Redesigning a minibinder against a putative bacterial transcriptional regulator

The target, a putative transcriptional regulator or possibly one domain of it: MDKSTIEDQEKVHICSSEFVVAVRDTLNVISGKWKLPIIGSLCYGKKRFKDLENDIPKITPRMLSKELKELELNSIITRTVYDTTPVTVEYELTPSGRKIRELLDAMVKWGLQHRETVMHAEK

The starting binder, a 66-residue helical protein: SIEEEYQGLAIFILAAIVSGNVELSEKLIKRLEELLKEHPNEDAEDLLEIFKHMLEKVKEAKRKNQ

In silico complex, binder last:
């Protein structure tokens, strides 16, 4: 029972089907006209529906409701109903959704380093 | 394709905005404006307006956090 042999088979399996699907699902979440801005707005904190609507020009309430439902179904955001008077509903990134921010931060860091490398080479 | 270039650029713009890098955000937004000048695209124009709005909010937040 060699751990290297088992690990190699798992890596091949992951890269061939399940990994590709997981990567594709991730890209679909961060793609699109409305999902990206919604995720971006929620990176700055919990928001109510009206706050999100105000943060995203041109989105309609129907469209925002649809996108929030999809993001909730994908566990990117959570919808919390508070027992206040009147009832308060807030949206926020889940832990999984907050990892998307870490992904975005990493992309920026890599891109800045790569651009510096290219700029030095062009000298 | 041009659609793929808009998708990739939109992801980078959002990443720069949420990381708080105003200078990078402005450069990427200018890139999007230039691309739209040559290849008009209604969805990308809507995204441009959205990103400009979000960047203004980031600038306001950074001023409050000085």
């Amino acid at each position: 029972m060699d751990k290297s042999t088992i690990e190699d088979q798992e890596k091949v399996h992951i890269c061939s089907s399940e990994f590709v699907v997981a990567v594709r699902d991730t890209l679909n979440v961060i793609s699109g006209k409305w999902k990206l801005p919604i995720i971006g707005s929620l990176c700055y904190g919990k928001k109510r529906f009206k706050d999100l609507e105000n943060d995203i020009p041109k989105i309609t309430p129907r469209m925002l409701s649809k996108e929030l439902k999809e993001l909730e179904l994908n566990s990117i955001i959570t919808r919390t109903v508070y027992d206040t008077t009147p009832v308060t509903v807030e949206y926020e990134l889940t832990p999984s959704g907050r990892k998307i921010r870490e992904l975005l931060d990493a992309m920026v860091k890599w891109g800045l380093q790569h651009r510096e490398t290219v700029m030095h080479a062009e000298k | 394709s041009i659609e793929e270039e808009y998708q990739g650029l939109a992801i980078f713009i959002l990443a720069a905005i949420v990381s708080g890098n105003v200078e990078l955000s402005e450069k990427l937004i200018k890139r999007l404006e230039e691309l739209l000048k040559e290849h008009p695209n209604e969805d990308a124009e809507d995204l441009l307006e959205i990103f400009k709005h979000m960047l203004e909010k980031v600038k306001e937040a950074k001023r409050k956090n000085q």

The site is mostly helical. The binder's first helix lies against target residues including Leu36, Gly40, Leu104 and Met107. Its third helix covers Trp34 and Pro37 and meets loops bearing Lys33, Pro57 and Lys58. All structures and binding outcomes here come from computation, not measurement. Each variant is built on the current lead, the best design so far, and compared with it.

We begin with p.Asp43Arg, at a third-helix aspartate that forms a salt bridge with target Lys33. The substitution is predicted to weaken binding sharply. No reliable pose emerges, plausibly because a pair of opposite charges has become a pair of like ones. The starting design stays in front.

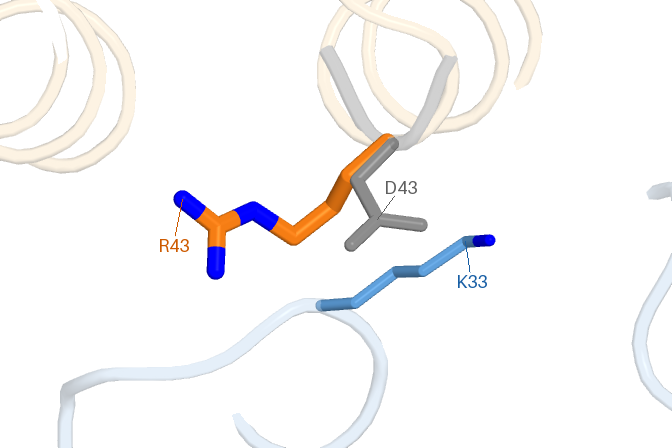
Substitution p.Asp43Arg, overlaid on the earlier design's pose near Lys33, with the old side chain gray, the new one orange and the target blue. Only one of the repeated predictions is pictured each time, with dashes for its possible hydrogen bonds; the text goes by what most predictions agree on, which may be fewer bonds.

Binder Ile11, on the first helix, rests against target Ile30 and Met107. Under p.Ile11Tyr, predicted affinity goes down. The binder's placement becomes uncertain, perhaps because a large ring with a hydroxyl fits this nonpolar spot poorly. The lead keeps isoleucine.

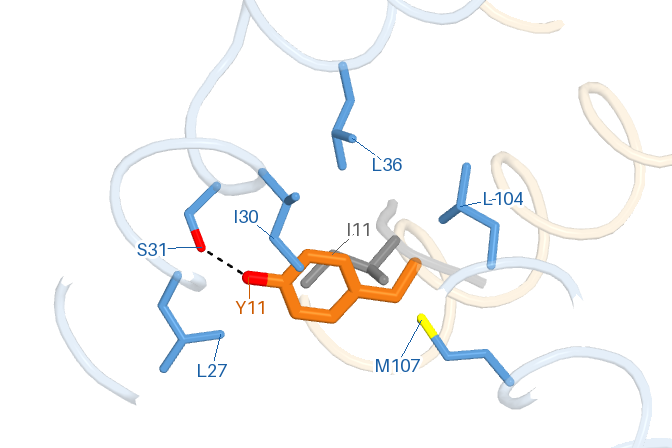
Substitution p.Ile11Tyr with target Leu27, Ile30, Ser31, Leu36, Leu104 and Met107.

Next door, binder Ala10 only grazes target Leu36. The p.Ala10Asn mutant is expected to bind about as well as the current lead. Asparagine remains just as peripheral, which may explain the indifference, although binder Phe12 picks up target Met107. The substitution is not kept.

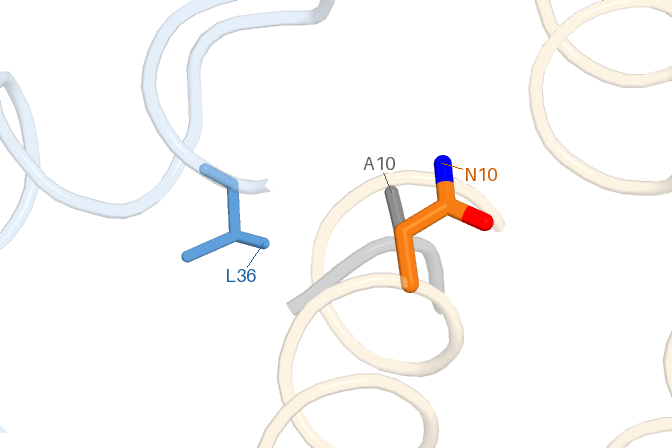
Substitution p.Ala10Asn beside target Leu36.

Binder Leu14 sits on target Leu36, and p.Leu14Met gives it a longer, unbranched side chain. Predicted binding is improved. Methionine keeps Leu36 and also reaches Gly40, so its flexibility may help it follow the target's surface. This becomes the current lead.

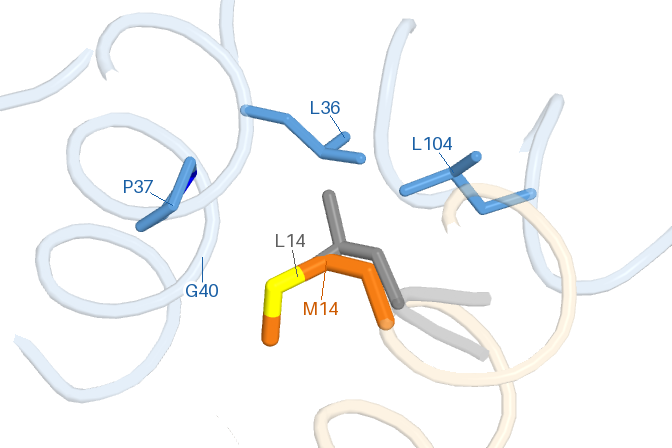
Substitution p.Leu14Met with target Leu36, Pro37, Gly40 and Leu104.

The variant p.Ser19Lys/p.His53Arg/p.Met54Leu alters both contacting helices. Ser19 hardly reaches target Asp105. His53 hydrogen-bonds to the backbone of target Asn54 and touches Asp55 and Pro57, while Met54 covers Pro37, Gly40 and Ser41. Together the substitutions leave the modelled hold tighter. Lys19 forms a salt bridge with Asp105, Arg53 preserves the histidine's contacts, and Leu54 gives up Gly40. Binder Val18 loses a backbone hydrogen bond to target Arg101. The new charge pair could be helping, but the credit cannot be divided, and all three are carried forward.

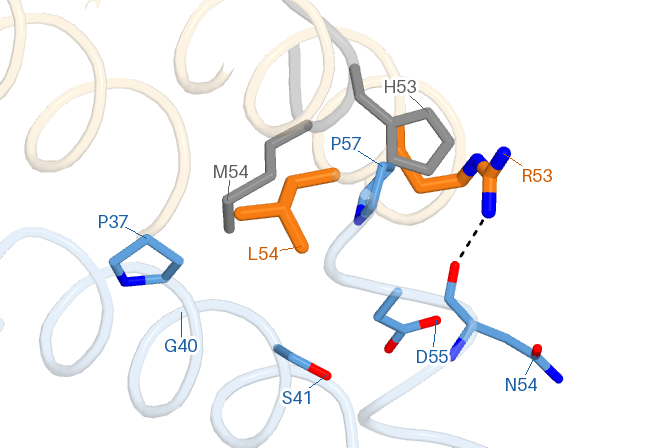
Substitutions p.His53Arg/p.Met54Leu with target Pro37, Gly40, Ser41, Asn54, Asp55 and Pro57.

In this lead, binder Phe12 leans on target Val108. With p.Phe12Trp in place, the target is predicted to be engaged about as well as before. The larger ring adds Leu112, while binder Asp46 stops packing against target Lys58. There seems to be room for tryptophan without a net benefit, and phenylalanine stays.

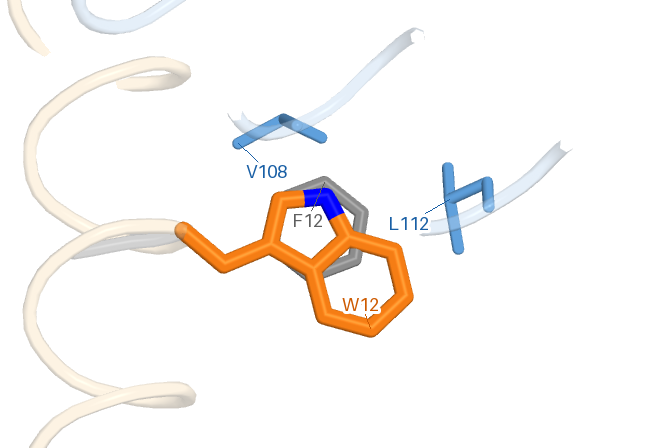
Substitution p.Phe12Trp with target Val108 and Leu112.

In p.Ile11Met/p.Asp46Tyr, the binder replaces an isoleucine touching target Met107 and an aspartate salt-bridged to Lys33 and Lys58. The pair greatly weakens predicted binding and yields no trustworthy pose. Removing an acid from between lysines is a plausible cause, though the methionine may contribute. Neither is kept.

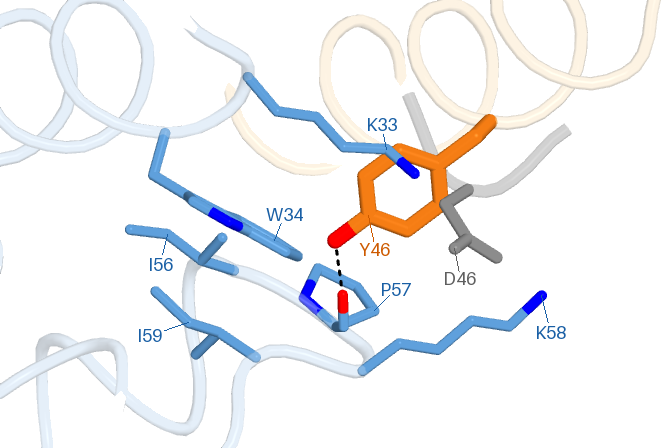
Substitution p.Asp46Tyr with target Lys33, Trp34, Ile56, Pro57, Lys58 and Ile59.

The variant p.Met14Leu/p.Arg53Lys/p.Leu54Phe revisits earlier positions. Met14 contacts target Leu36, Arg53 meets Asn54, Asp55 and Pro57, and Leu54 lies on Pro37 and Ser41. Computed affinity goes down steeply. Lys53 loses Asp55, yet Leu14 adds Leu104, Phe54 adds Gly40 and Asp55, and Val18 regains its hydrogen bond. Extra contacts evidently need not mean a better fit. Undoing the helpful methionine may account for part of the drop, and the lead is unchanged.

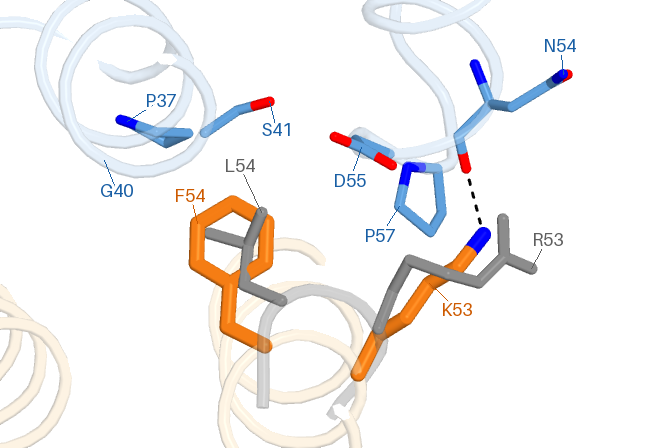
Substitutions p.Arg53Lys/p.Leu54Phe with target Pro37, Gly40, Ser41, Asn54, Asp55 and Pro57.

Binder Ala15 touches target Leu104, and Glu49 rests on Pro57 while forming a salt bridge with Lys58. The p.Ala15Gly/p.Glu49Leu mutant should, by prediction, bind more avidly than the current lead. Gly15 only brushes Leu104 and Val108, and Leu49 lies against Pro57 and Lys58. Binder Asp46 also loses its bridge to Lys58, but Phe12 gains target Met107, Met14 gains Pro37 and Lys19 gains Arg101. Glycine may let the first helix settle closer, and leucine may suit the proline and the lysine's hydrocarbon stem. Neither is tested alone, and both join the lead.

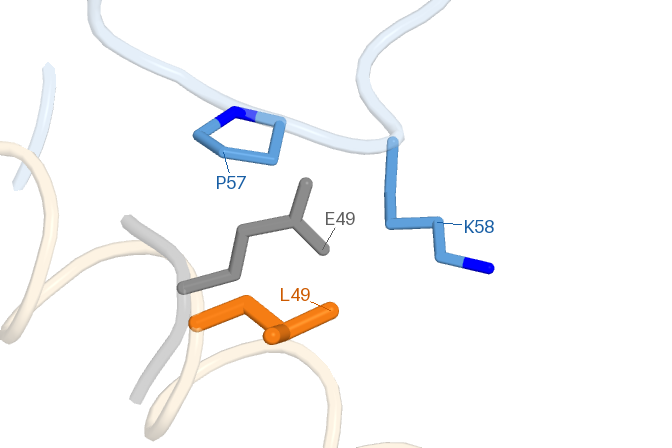
Substitution p.Glu49Leu with target Pro57 and Lys58.

Binder Val18 nestles against target Gly40, Cys43 and Arg101. For p.Val18Arg, modelled binding is severely impaired, with no dependable pose. A long, positive side chain probably crowds this spot and repels Arg101, so valine remains.

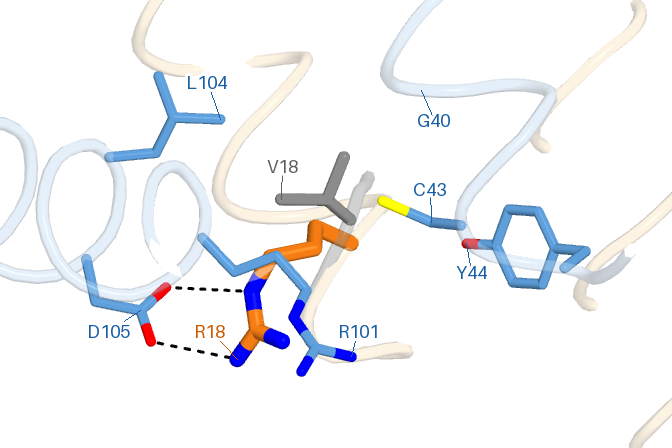
Substitution p.Val18Arg with target Gly40, Cys43, Tyr44, Arg101, Leu104 and Asp105.

Next, p.Asp43Gly removes the binder side chain that pairs with target Lys33. This leaves the predicted hold looser. Glycine scarcely meets the lysine, binder Val18 loses Gly40, and Lys19 loses a salt bridge that in this lead goes to target Glu102. The acid itself appears useful, though glycine may also destabilize the helix. Aspartate stays.

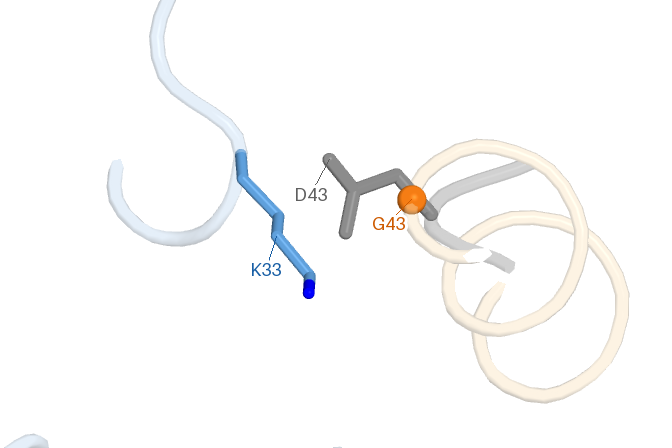
Substitution p.Asp43Gly beside target Lys33.

Binder Phe12 now spans target Met107, Val108, Gly111 and Leu112. With p.Phe12Tyr in place, the target is expected to be engaged less well. Tyrosine retains only Val108, and binder Met14, Val18 and Lys19 also shed contacts, although Lys57 packs onto target Asp55. Since the bulkier tryptophan is tolerated in an earlier lead, the likelier problem is a hydroxyl on a nonpolar patch. The variant is set aside.

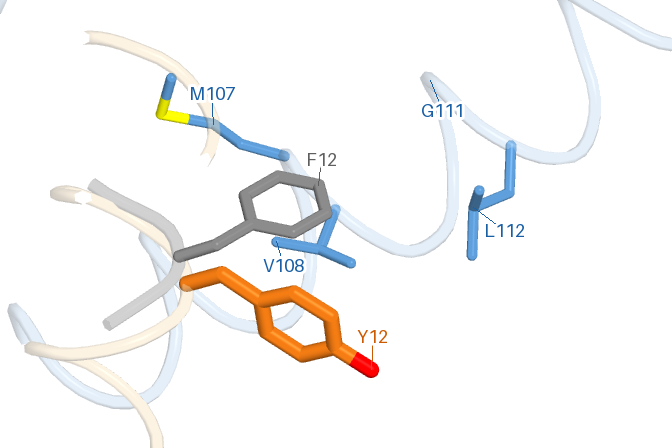
Substitution p.Phe12Tyr with target Met107, Val108, Gly111 and Leu112.

On the third helix, Ile50 fits among target Trp34, Pro37, Ile56 and Pro57. The substitution p.Ile50Leu weakens computed binding drastically. Leucine keeps the prolines but loses Trp34 and Ile56. Other contacts shift too, and a restored bridge from binder Asp46 to target Lys58 does not compensate. The side chains are isomers, so the position of the branch probably matters. Isoleucine is retained.

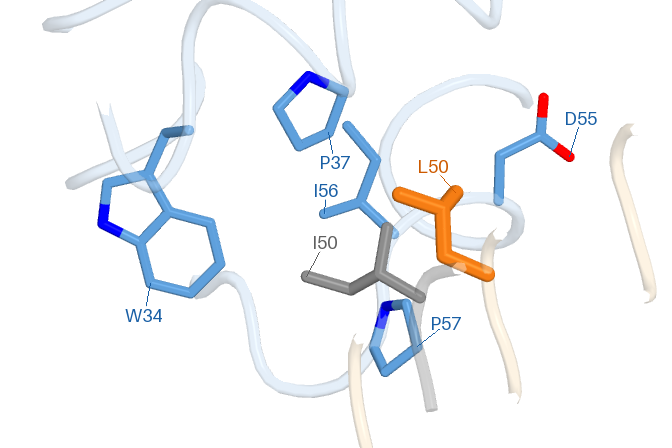
Substitution p.Ile50Leu with target Trp34, Pro37, Asp55, Ile56 and Pro57.

Binder Ala10 has no consistent target contact in the current lead. Under p.Ala10Tyr, predicted affinity goes up. Tyrosine makes no lasting contact either, so the interface offers no explanation for the gain. The variant becomes the current lead.

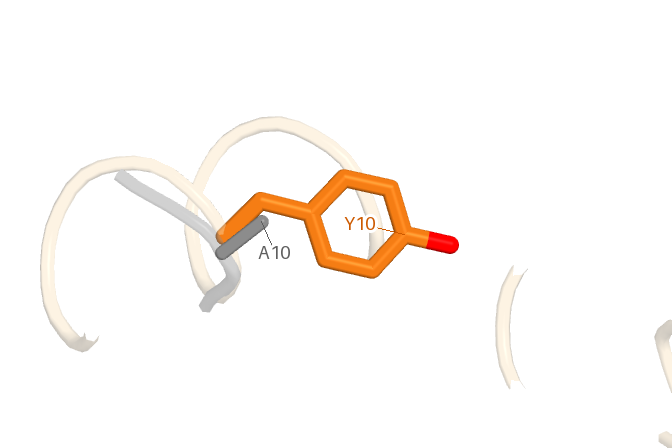
Substitution p.Ala10Tyr, with no target residue near enough to draw.

In p.Phe12Tyr/p.Lys19Glu/p.Asp46Ser, the outgoing Phe12 covers the patch around target Val108. Lys19 touches Arg101 and Asp105 and pairs with Glu102, while Asp46 touches Lys58 and pairs with Lys33. The mutant is predicted to bind far less avidly, and its pose is unresolved. Tyr12 is already unfavorable alone, Glu19 puts an acid near acids, and Ser46 removes a charge partner. Any of these could contribute, and none is kept.

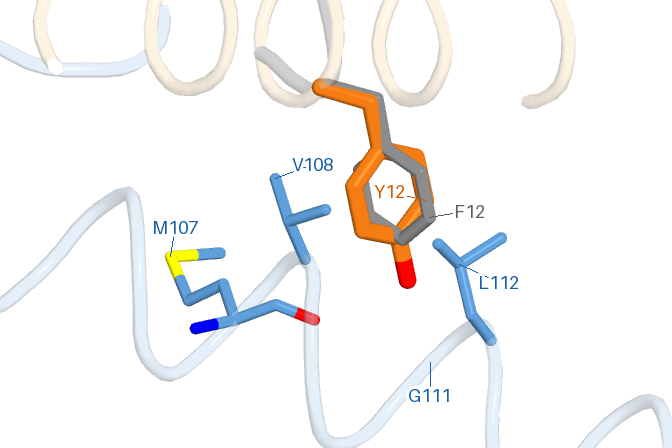
Substitution p.Phe12Tyr, overlaid on the earlier design's pose, with target Met107, Val108, Gly111 and Leu112.

With p.Asp43Tyr, an aromatic ring replaces the binder aspartate paired with target Lys33. Predicted binding is impaired. The ring touches the lysine but cannot form the salt bridge. Binder Tyr10 now reaches target Gly32, Leu36 and Pro37, while Phe12, Met14 and Lys19 lose contacts. As with arginine and glycine, the missing negative charge is the likely cost, and the lead stands.

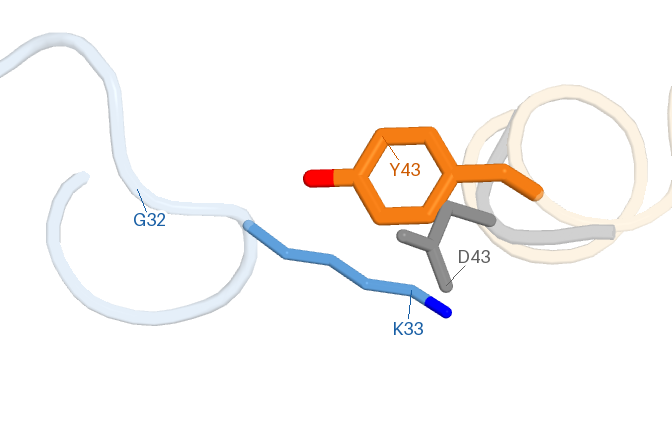
Substitution p.Asp43Tyr with target Gly32 and Lys33.

The best design overall carries p.Ala10Tyr/p.Leu14Met/p.Ala15Gly/p.Ser19Lys/p.Glu49Leu/p.His53Arg/p.Met54Leu. It is predicted to bind far better than the starting design, with a confidently modelled interface.

Its sequence: SIEEEYQGLYIFIMGAIVKGNVELSEKLIKRLEELLKEHPNEDAEDLLLIFKRLLEKVKEAKRKNQ

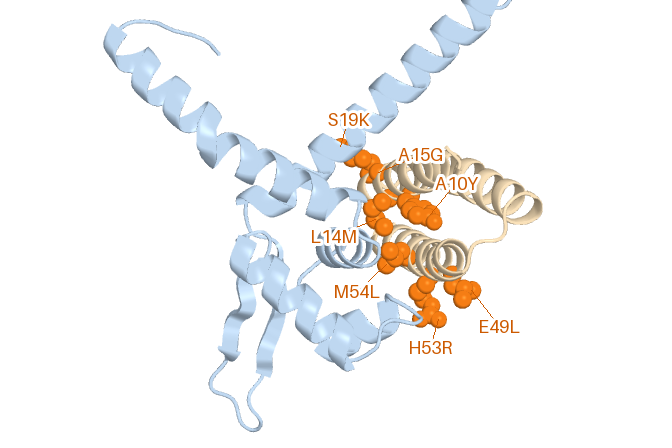
The final complex, with the target pale blue, the binder pale orange and the side chains that differ from the start as orange spheres.

For this target, the predictions favor well-fitted nonpolar side chains flanked by complementary charges. On the binder's first helix, that means Ile11 against Met107, a ring without a hydroxyl at position 12, flexible Met14 over Leu36, and compact Val18 beside Gly40 and Cys43. On the third helix, it means Ile50 against Trp34 and Ile56, and an acid at position 43 facing Lys33, probably supported by Asp46. Gly15, Lys19, Leu49, Arg53 and Leu54 are favored only in the combinations tried, and Tyr10 helps for no evident reason. The predictions argue against tyrosine at 11 or 12, arginine at 18, leucine at 50, and giving up the negative charge at 43.